The starting design is an 82-residue minibinder modelled against the reductase component of 4-hydroxyphenylacetate 3-monooxygenase from Roseobacteraceae.

Target sequence: MVTIDTFRAALAELAAGVNIVTTQLDGERRGITATAVTSVCAEPATILACTNMNTGTYAMIRDAGVFAVNILGGDDRAVAETFAGRGGVTGDARFETGHWRHGDALGLPVLAGATSLECEVAEIVTSGTHAVIFGHVKGASIQGIAPLVYHAGGFRGLTDMKLAS

Starting binder: GVEDAEFEVPEESLRVPFRAAQDAMAEKVGDEVRWIRLLKRKDGENFARYFLVTLASGKKYHVKVFKRDGRAFVHIERIPDN

Predicted structure:
């Protein structure tokens, strides 16, 4: 079994888009910064997100049966940090950072100006402290902005590759 | 252990069917749920959520969270091993 330090060092090399996974139930909102988000298949339109089951966001996703993925843009670092717990901000107070609206498909918290996917939970698989949550995409809002990236322990922007000339 | 059981649950369980199914498995079977998958849903007066549940042991169950006569129920049925 690889050590935790070696595992984390290896995963730091895997560049990943930065997302906020959000949900709501009974007028309360929850959200958490996540890089473990990917597409599964197009038919049916399916994505997954991996979350720590010890979080309030996971508990609410499980309870509500819905979640949204908000694909952050390069200017959204403050949102990413807040929803990762910077400053000790928890729960609904996290939504004071960023401009949030209700998504058109499921009414979920979606970040204005970001590409978002609203999902119904299809299945949940648990492994230790984490859950893999599969969602069927019921609606999307597309913004076409350059993403916020996490790589080598830091937030990065994305630019086009320079052409050789 | 439990092969087939049906029992009443609080009406609010209909609003949180994934939790209701997981709680029912923990209470009646006591093994950790590893995989829960929503197979089928009905809305309205015939509200129902049908789940396939796989436990850490590998045992599998059908779990139904449903409304009957204005009351909420969970039905658990073991899927036999081959």
């Amino acid at each position: 079994m690889v050590t935790i330090d070696t595992f984390r060092a290896a995963l730091a090399e895997l560049a990943a888009g930065v997302n906020i996974v959000t949900t709501q139930l009974d007028g309360e909102r929850r959200g958490i910064t996540a890089t473990a988000v990917t597409s599964v298949c197009a038919e049916p339109a399916t994505i997954l997100a991996c979350t720590n089951m010890n979080t309030g966001t996971y508990a609410m996703i499980r309870d509500a049966g819905v979640f949204a993925v908000n694909i952050l843009g390069g200017d959204d670092r403050a949102v990413a940090e807040t929803f990762a717990g910077r400053g000790g901000v928890t729960g609904d107070a996290r939504f004071e950072t960023g401009h949030w609206r209700h998504g058109d498909a499921l009414g979920l918290p979606v970040l204005a100006g970001a590409t978002s996917l609203e999902c119904e939970v299809a299945e949940i698989v648990t492994s230790g402290t984490h859950a893999v949550i599969f969602g069927h995409v019921k609606g999307a809002s597309i913004q076409g902005i350059a993403p916020l990236v996490y790589h080598a322990g830091g937030f990065r922007g994305l630019t086009d590759m320079k052409l050789a000339s | 252990g439990v092969e087939d059981a049906e029992f009443e649950v609080p009406e609010e369980s209909l609003r949180v069917p994934f939790r209701a199914a997981q709680d029912a498995m923990a209470e009646k079977v006591g093994d950790e749920v590893r995989w829960i998958r929503l197979l089928k849903r009905k809305d309205g007066e015939n509200f129902a959520r049908y789940f396939l549940v796989t436990l850490a042991s590998g045992k599998k169950y059908h779990v139904k969270v449903f409304k009957r006569d204005g009351r909420a129920f969970v039905h658990i049925e073991r899927i036999p091993d081959n």

The binder's second strand pairs, backbone to backbone, with the target strand running from Glu120 to Thr126. Its second helix lies against the target helix carrying Arg62 and Asp63. All structures and outcomes here are computed, and none has been confirmed by experiment. Each swap is made on the incumbent, the best design so far, and compared with it.

## Round 1: Arg19Val

Arg19, in the binder's second helix, forms a salt bridge with target Asp63 and rests against both it and the like-charged Arg62. What happens with valine here?

Result: The swap is predicted to be very harmful, and the variant cannot be placed reliably on the target. The salt bridge and packing probably outweigh any repulsion from Arg62.

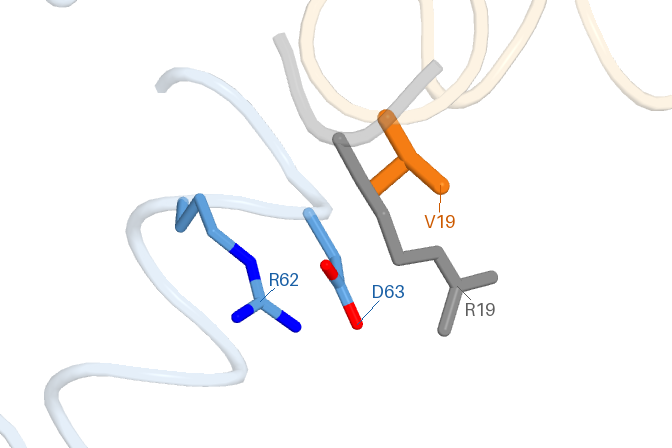
Arg19Val beside target Arg62 and Asp63, with the old side chain gray, the new one orange and target residues blue. Throughout, dashed lines are the polar contacts of just the one model drawn; the text follows the consensus of the predictions, so the two can differ.

## Round 2: Gln22Arg

Gln22, on the same binder helix, only grazes target Arg62. How does arginine fare?

Result: It ranks far worse, with no dependable binding arrangement. Another positive charge near Arg62 may be repelled.

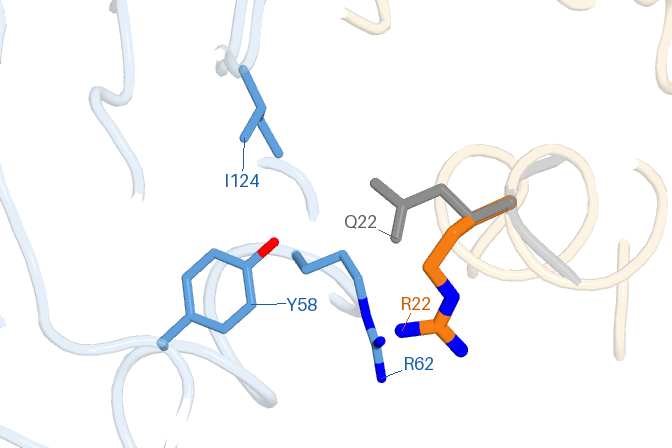
Gln22Arg, laid onto the earlier design's pose, with target Tyr58, Arg62 and Ile124.

## Round 3: Phe18Ile

Phe18, also in the binder's second helix, nestles against target Arg62, Val121 and Ile124. What does isoleucine do?

Result: Isoleucine is expected to hurt badly, and the binder's placement becomes uncertain. A shorter, branched side chain probably cannot cover the surface the ring spans.

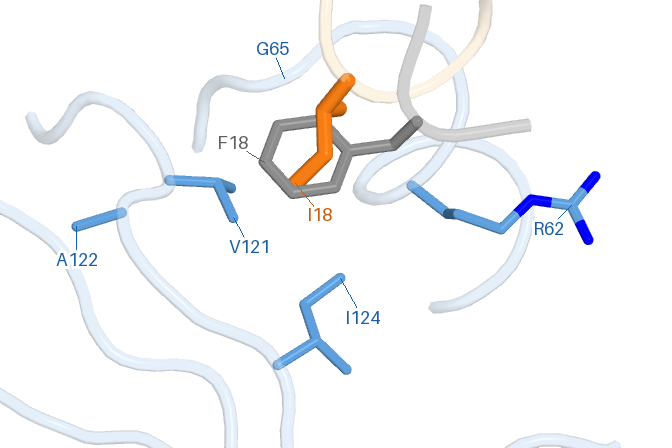
Phe18Ile with target Arg62, Gly65, Val121, Ala122 and Ile124.

## Round 4: Phe18Tyr

Tyrosine adds a hydroxyl to the binder ring that meets target Arg62, Val121 and Ile124. How does it compare?

Result: This swap is computed to be strongly unfavorable and yields no trustworthy complex. The site may lack room or a hydrogen-bond partner for the hydroxyl.

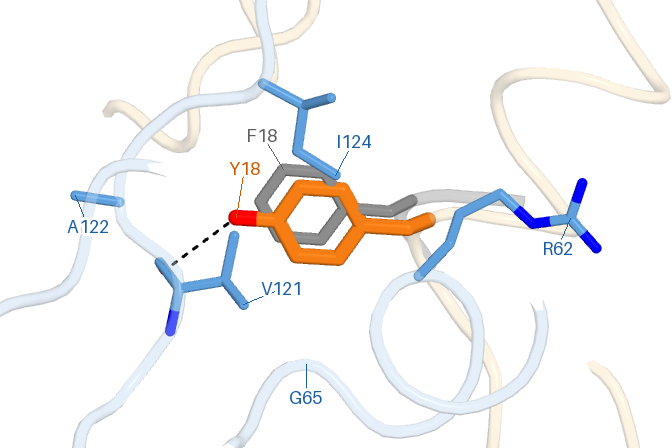
Phe18Tyr with target Arg62, Gly65, Val121, Ala122 and Ile124.

## Round 5: Arg37Leu

Arg37, on the binder's pairing strand, leans on target Glu123. What follows from putting leucine there?

Result: The variant ranks far worse, with no reliable placement. An acidic neighbor plausibly prefers a flexible, positive side chain to a branched hydrocarbon.

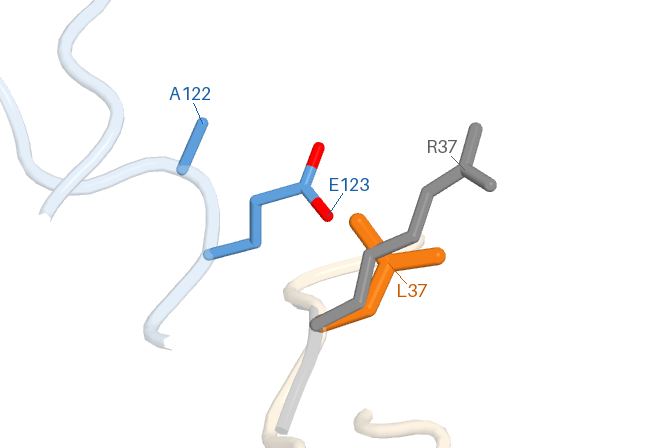
Arg37Leu beside target Ala122 and Glu123.

## Round 6: Arg37Lys

What if binder Arg37, lying against target Glu123, becomes lysine?

Result: Lysine is predicted to be helpful and joins the incumbent. It keeps the charge and touches Glu123 as arginine does, so the contacts do not explain the gain.

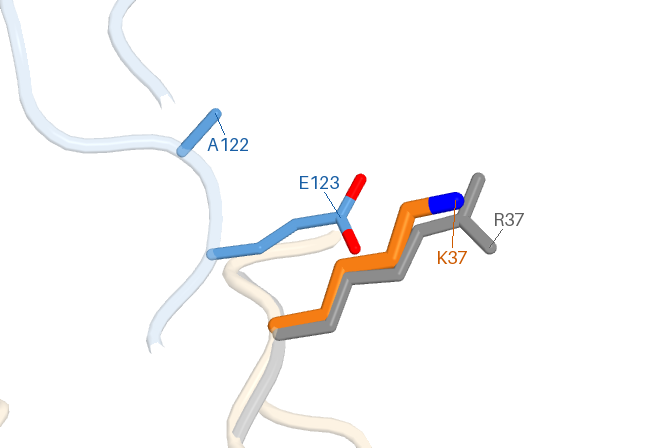
Arg37Lys beside target Ala122 and Glu123.

## Round 7: Arg34Val

Arg34, early in the binder's pairing strand, hydrogen-bonds to target Thr126 backbone to backbone. How does valine fare?

Result: Valine ranks better and is carried forward. The backbone bond remains, although binder Phe18 stops touching target Ile124 and binder Trp35 no longer packs against target Glu123. Valine's preference for strands may steady the pairing.

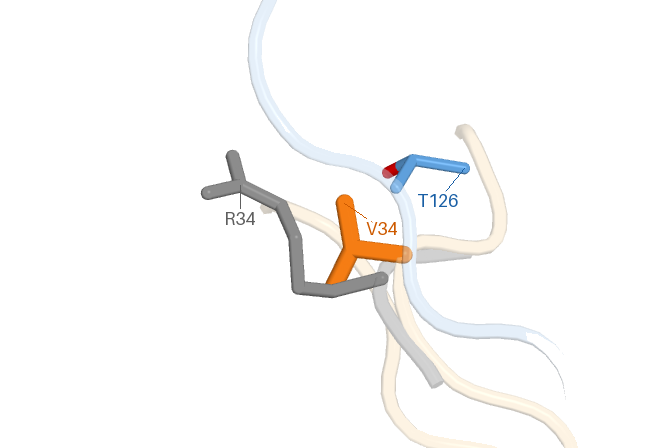
Arg34Val beside target Thr126.

## Round 8: Arg19Asn

The binder's helical Arg19 sits near target Arg62 while touching and salt-bridging Asp63. What does asparagine do?

Result: The swap is expected to hurt greatly, leaving the binder's position unresolved. Asparagine is polar but short and neutral, and probably cannot replace arginine's hold on Asp63.

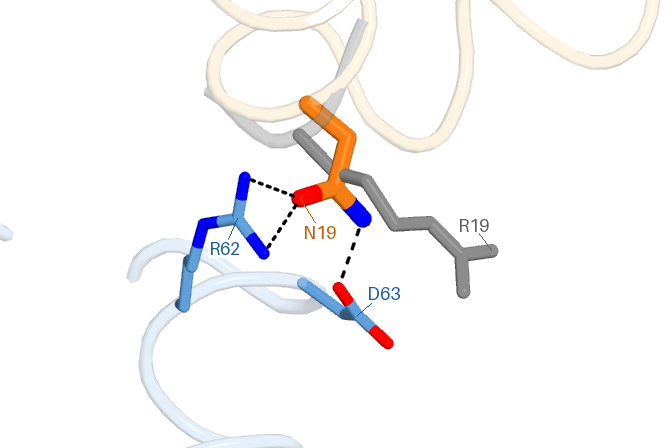
Arg19Asn beside target Arg62 and Asp63.

## Round 9: Lys37Arg

Binder Lys37 rests against target Glu123. With Val34 now on the same binder strand, what does restoring arginine do?

Result: It ranks about the same, so the incumbent keeps lysine. Arginine makes the same contact, and lysine's earlier advantage does not show in this setting.

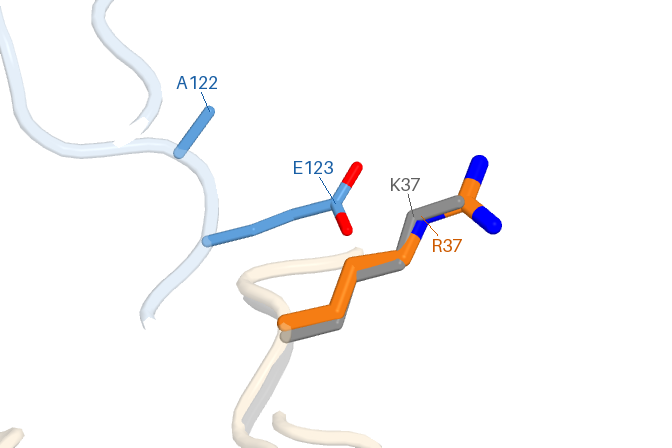
Lys37Arg beside target Ala122 and Glu123.

## Round 10: Lys60Glu

Lys60, on the binder's fourth strand, has no consistent contact with the target. What comes of reversing its charge?

Result: Glutamate is computed to be unfavorable. It makes no lasting contact either, so the cause is unclear, though longer-range repulsion from this acidic target surface is possible.

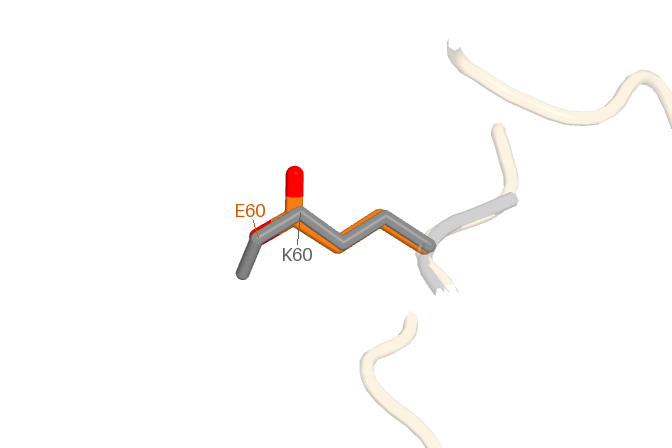
Lys60Glu, with no target residue close enough to be drawn.

## Round 11: Trp35Arg

Trp35, on the binder's pairing strand, hydrogen-bonds to target Glu123 and lies against Val125. How does arginine compare?

Result: This swap is expected to help and enters the incumbent. Arg35 forms a salt bridge with Glu123 while still touching Val125. Its charged tip likely suits the carboxylate better, while its hydrocarbon stem preserves the packing.

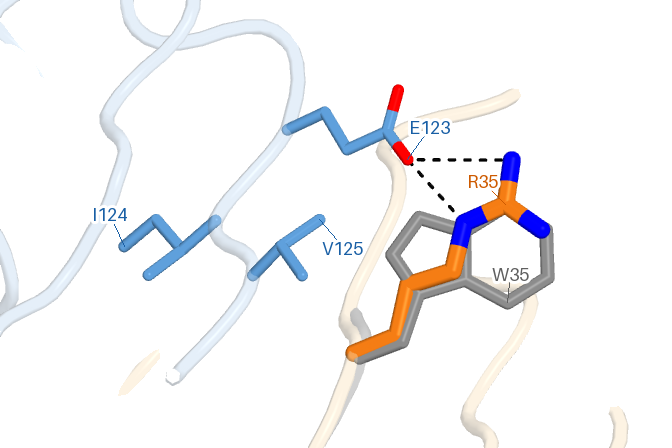
Trp35Arg with target Glu123, Ile124 and Val125.

## Round 12: Arg19Lys

In the binder's helix, Arg19 touches target Arg62 and Asp63 and pairs with the latter's charge. What happens with lysine, also positive?

Result: Lysine ranks worse. It touches Asp63 but loses the salt bridge and the Arg62 contact. Binder Val16 gains contact with target Leu25, but binder Phe18 parts from target Arg62 and Gly65, and binder Gln22 loses a hydrogen bond it has by now made to Arg62. Arginine's broad tip may help seat the whole helix.

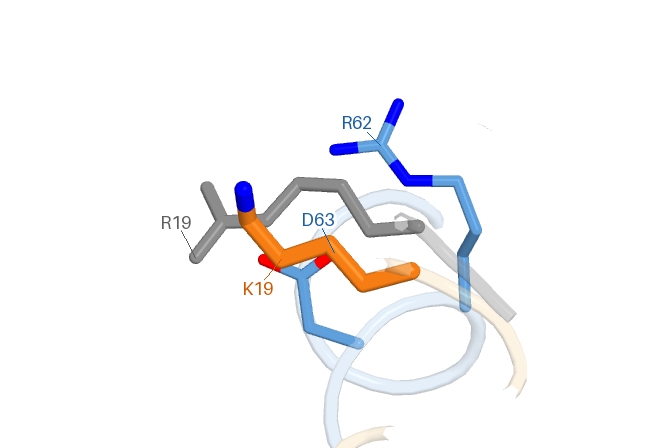
Arg19Lys beside target Arg62 and Asp63.

## Round 13: Arg19Ser

What if a small serine replaces binder Arg19, which leans on target Arg62 and salt-bridges Asp63?

Result: Serine is predicted to be harmful. It hydrogen-bonds to Asp63, which apparently does not make up for the lost salt bridge and packing.

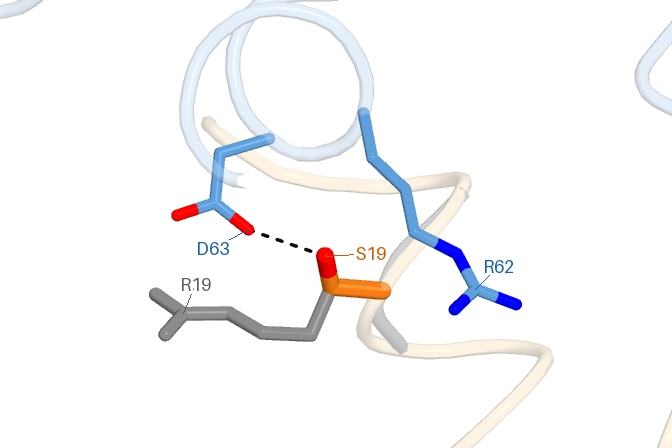
Arg19Ser beside target Arg62 and Asp63.

## Round 14: Leu38Arg

Leu38, on the binder's pairing strand, shares a backbone hydrogen bond with target Ala122. What does arginine do here?

Result: The swap is computed to be unfavorable. Arg38 keeps that bond, adds one to the backbone of target Val121 and salt-bridges target Glu120. However, binder Arg41 loses its own bridge to Glu120, suggesting that the two arginines compete for one partner.

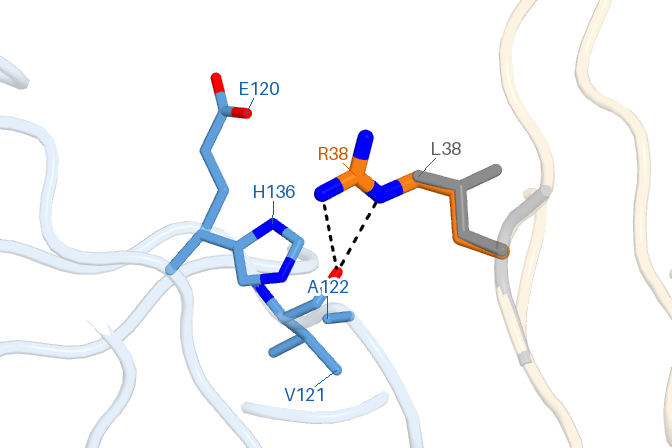
Leu38Arg with target Glu120, Val121, Ala122 and His136.

## Round 15: Ile36Tyr

Ile36, on the same binder strand, meets target Ile124 through both a backbone hydrogen bond and packing. How does tyrosine fare?

Result: Tyrosine ranks far worse. The backbone bond survives, but the packing against Ile124 goes, as does that of binder Arg19 against target Arg62. The ring is probably too bulky for this spot.

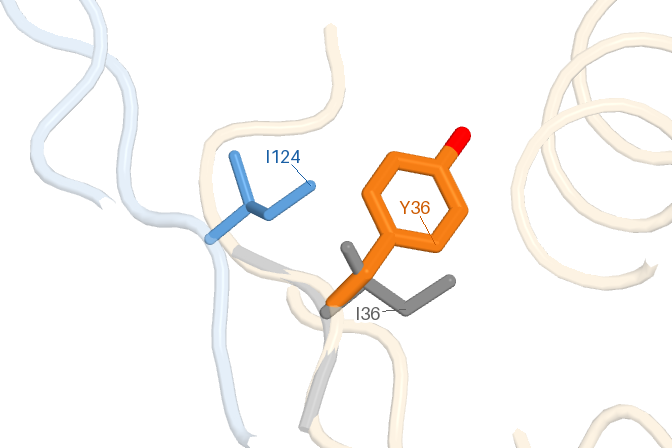
Ile36Tyr beside target Ile124.

## Round 16: Lys37Arg

Binder Lys37 still touches target Glu123, now also the partner of binder Arg35. What does arginine at position 37 do in this setting?

Result: It is predicted to be harmless but brings no clear gain, so lysine stays. Arginine again lies against Glu123, suggesting that either positive side chain serves.

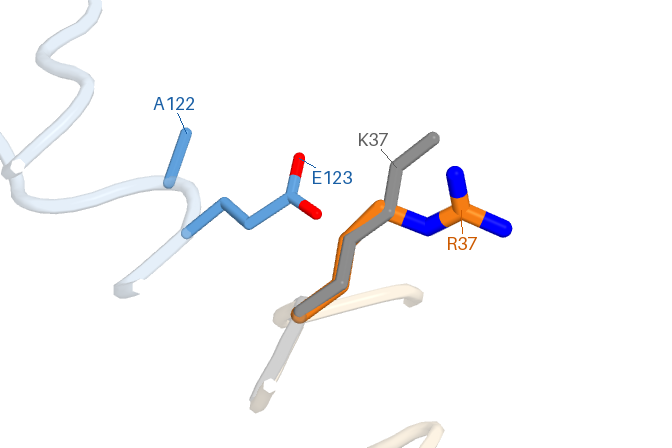
Lys37Arg beside target Ala122 and Glu123.

## What the predictions favor

The best design carries Arg34Val, Trp35Arg and Arg37Lys. It ranks far better than the start, and its interface is predicted with confidence.

Final binder: GVEDAEFEVPEESLRVPFRAAQDAMAEKVGDEVVRIKLLKRKDGENFARYFLVTLASGKKYHVKVFKRDGRAFVHIERIPDN

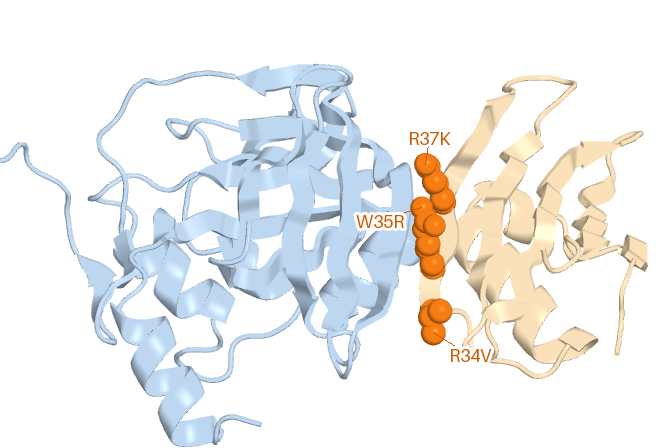
The final complex, with the target pale blue, the binder pale orange and side chains that differ from the start as orange spheres.

Along the target's strand, the predictions favor backbone pairing from binder positions 34, 36 and 38 to target Thr126, Ile124 and Ala122. Strand-forming valine suits position 34, compact isoleucine suits 36, and leucine is preferred to arginine at 38. Target Glu123 is best matched by positive side chains, with arginine at 35 and lysine or arginine at 37.

On the binder's helix, they favor phenylalanine at 18 for packing, arginine at 19 for target Asp63, and neutral glutamine at 22 beside target Arg62. Binder Arg15 and Arg41 add salt bridges to target Asp26 and Glu120, though neither is varied here.

The predictions disfavor reshaping Phe18, replacing Arg19 even with lysine, or placing a bulky ring at 36, leucine at 37 or an acid at 60. They also argue against extra arginines beside the target's own positive charge, as at 22, or beside an acid that already has a partner, as at 38.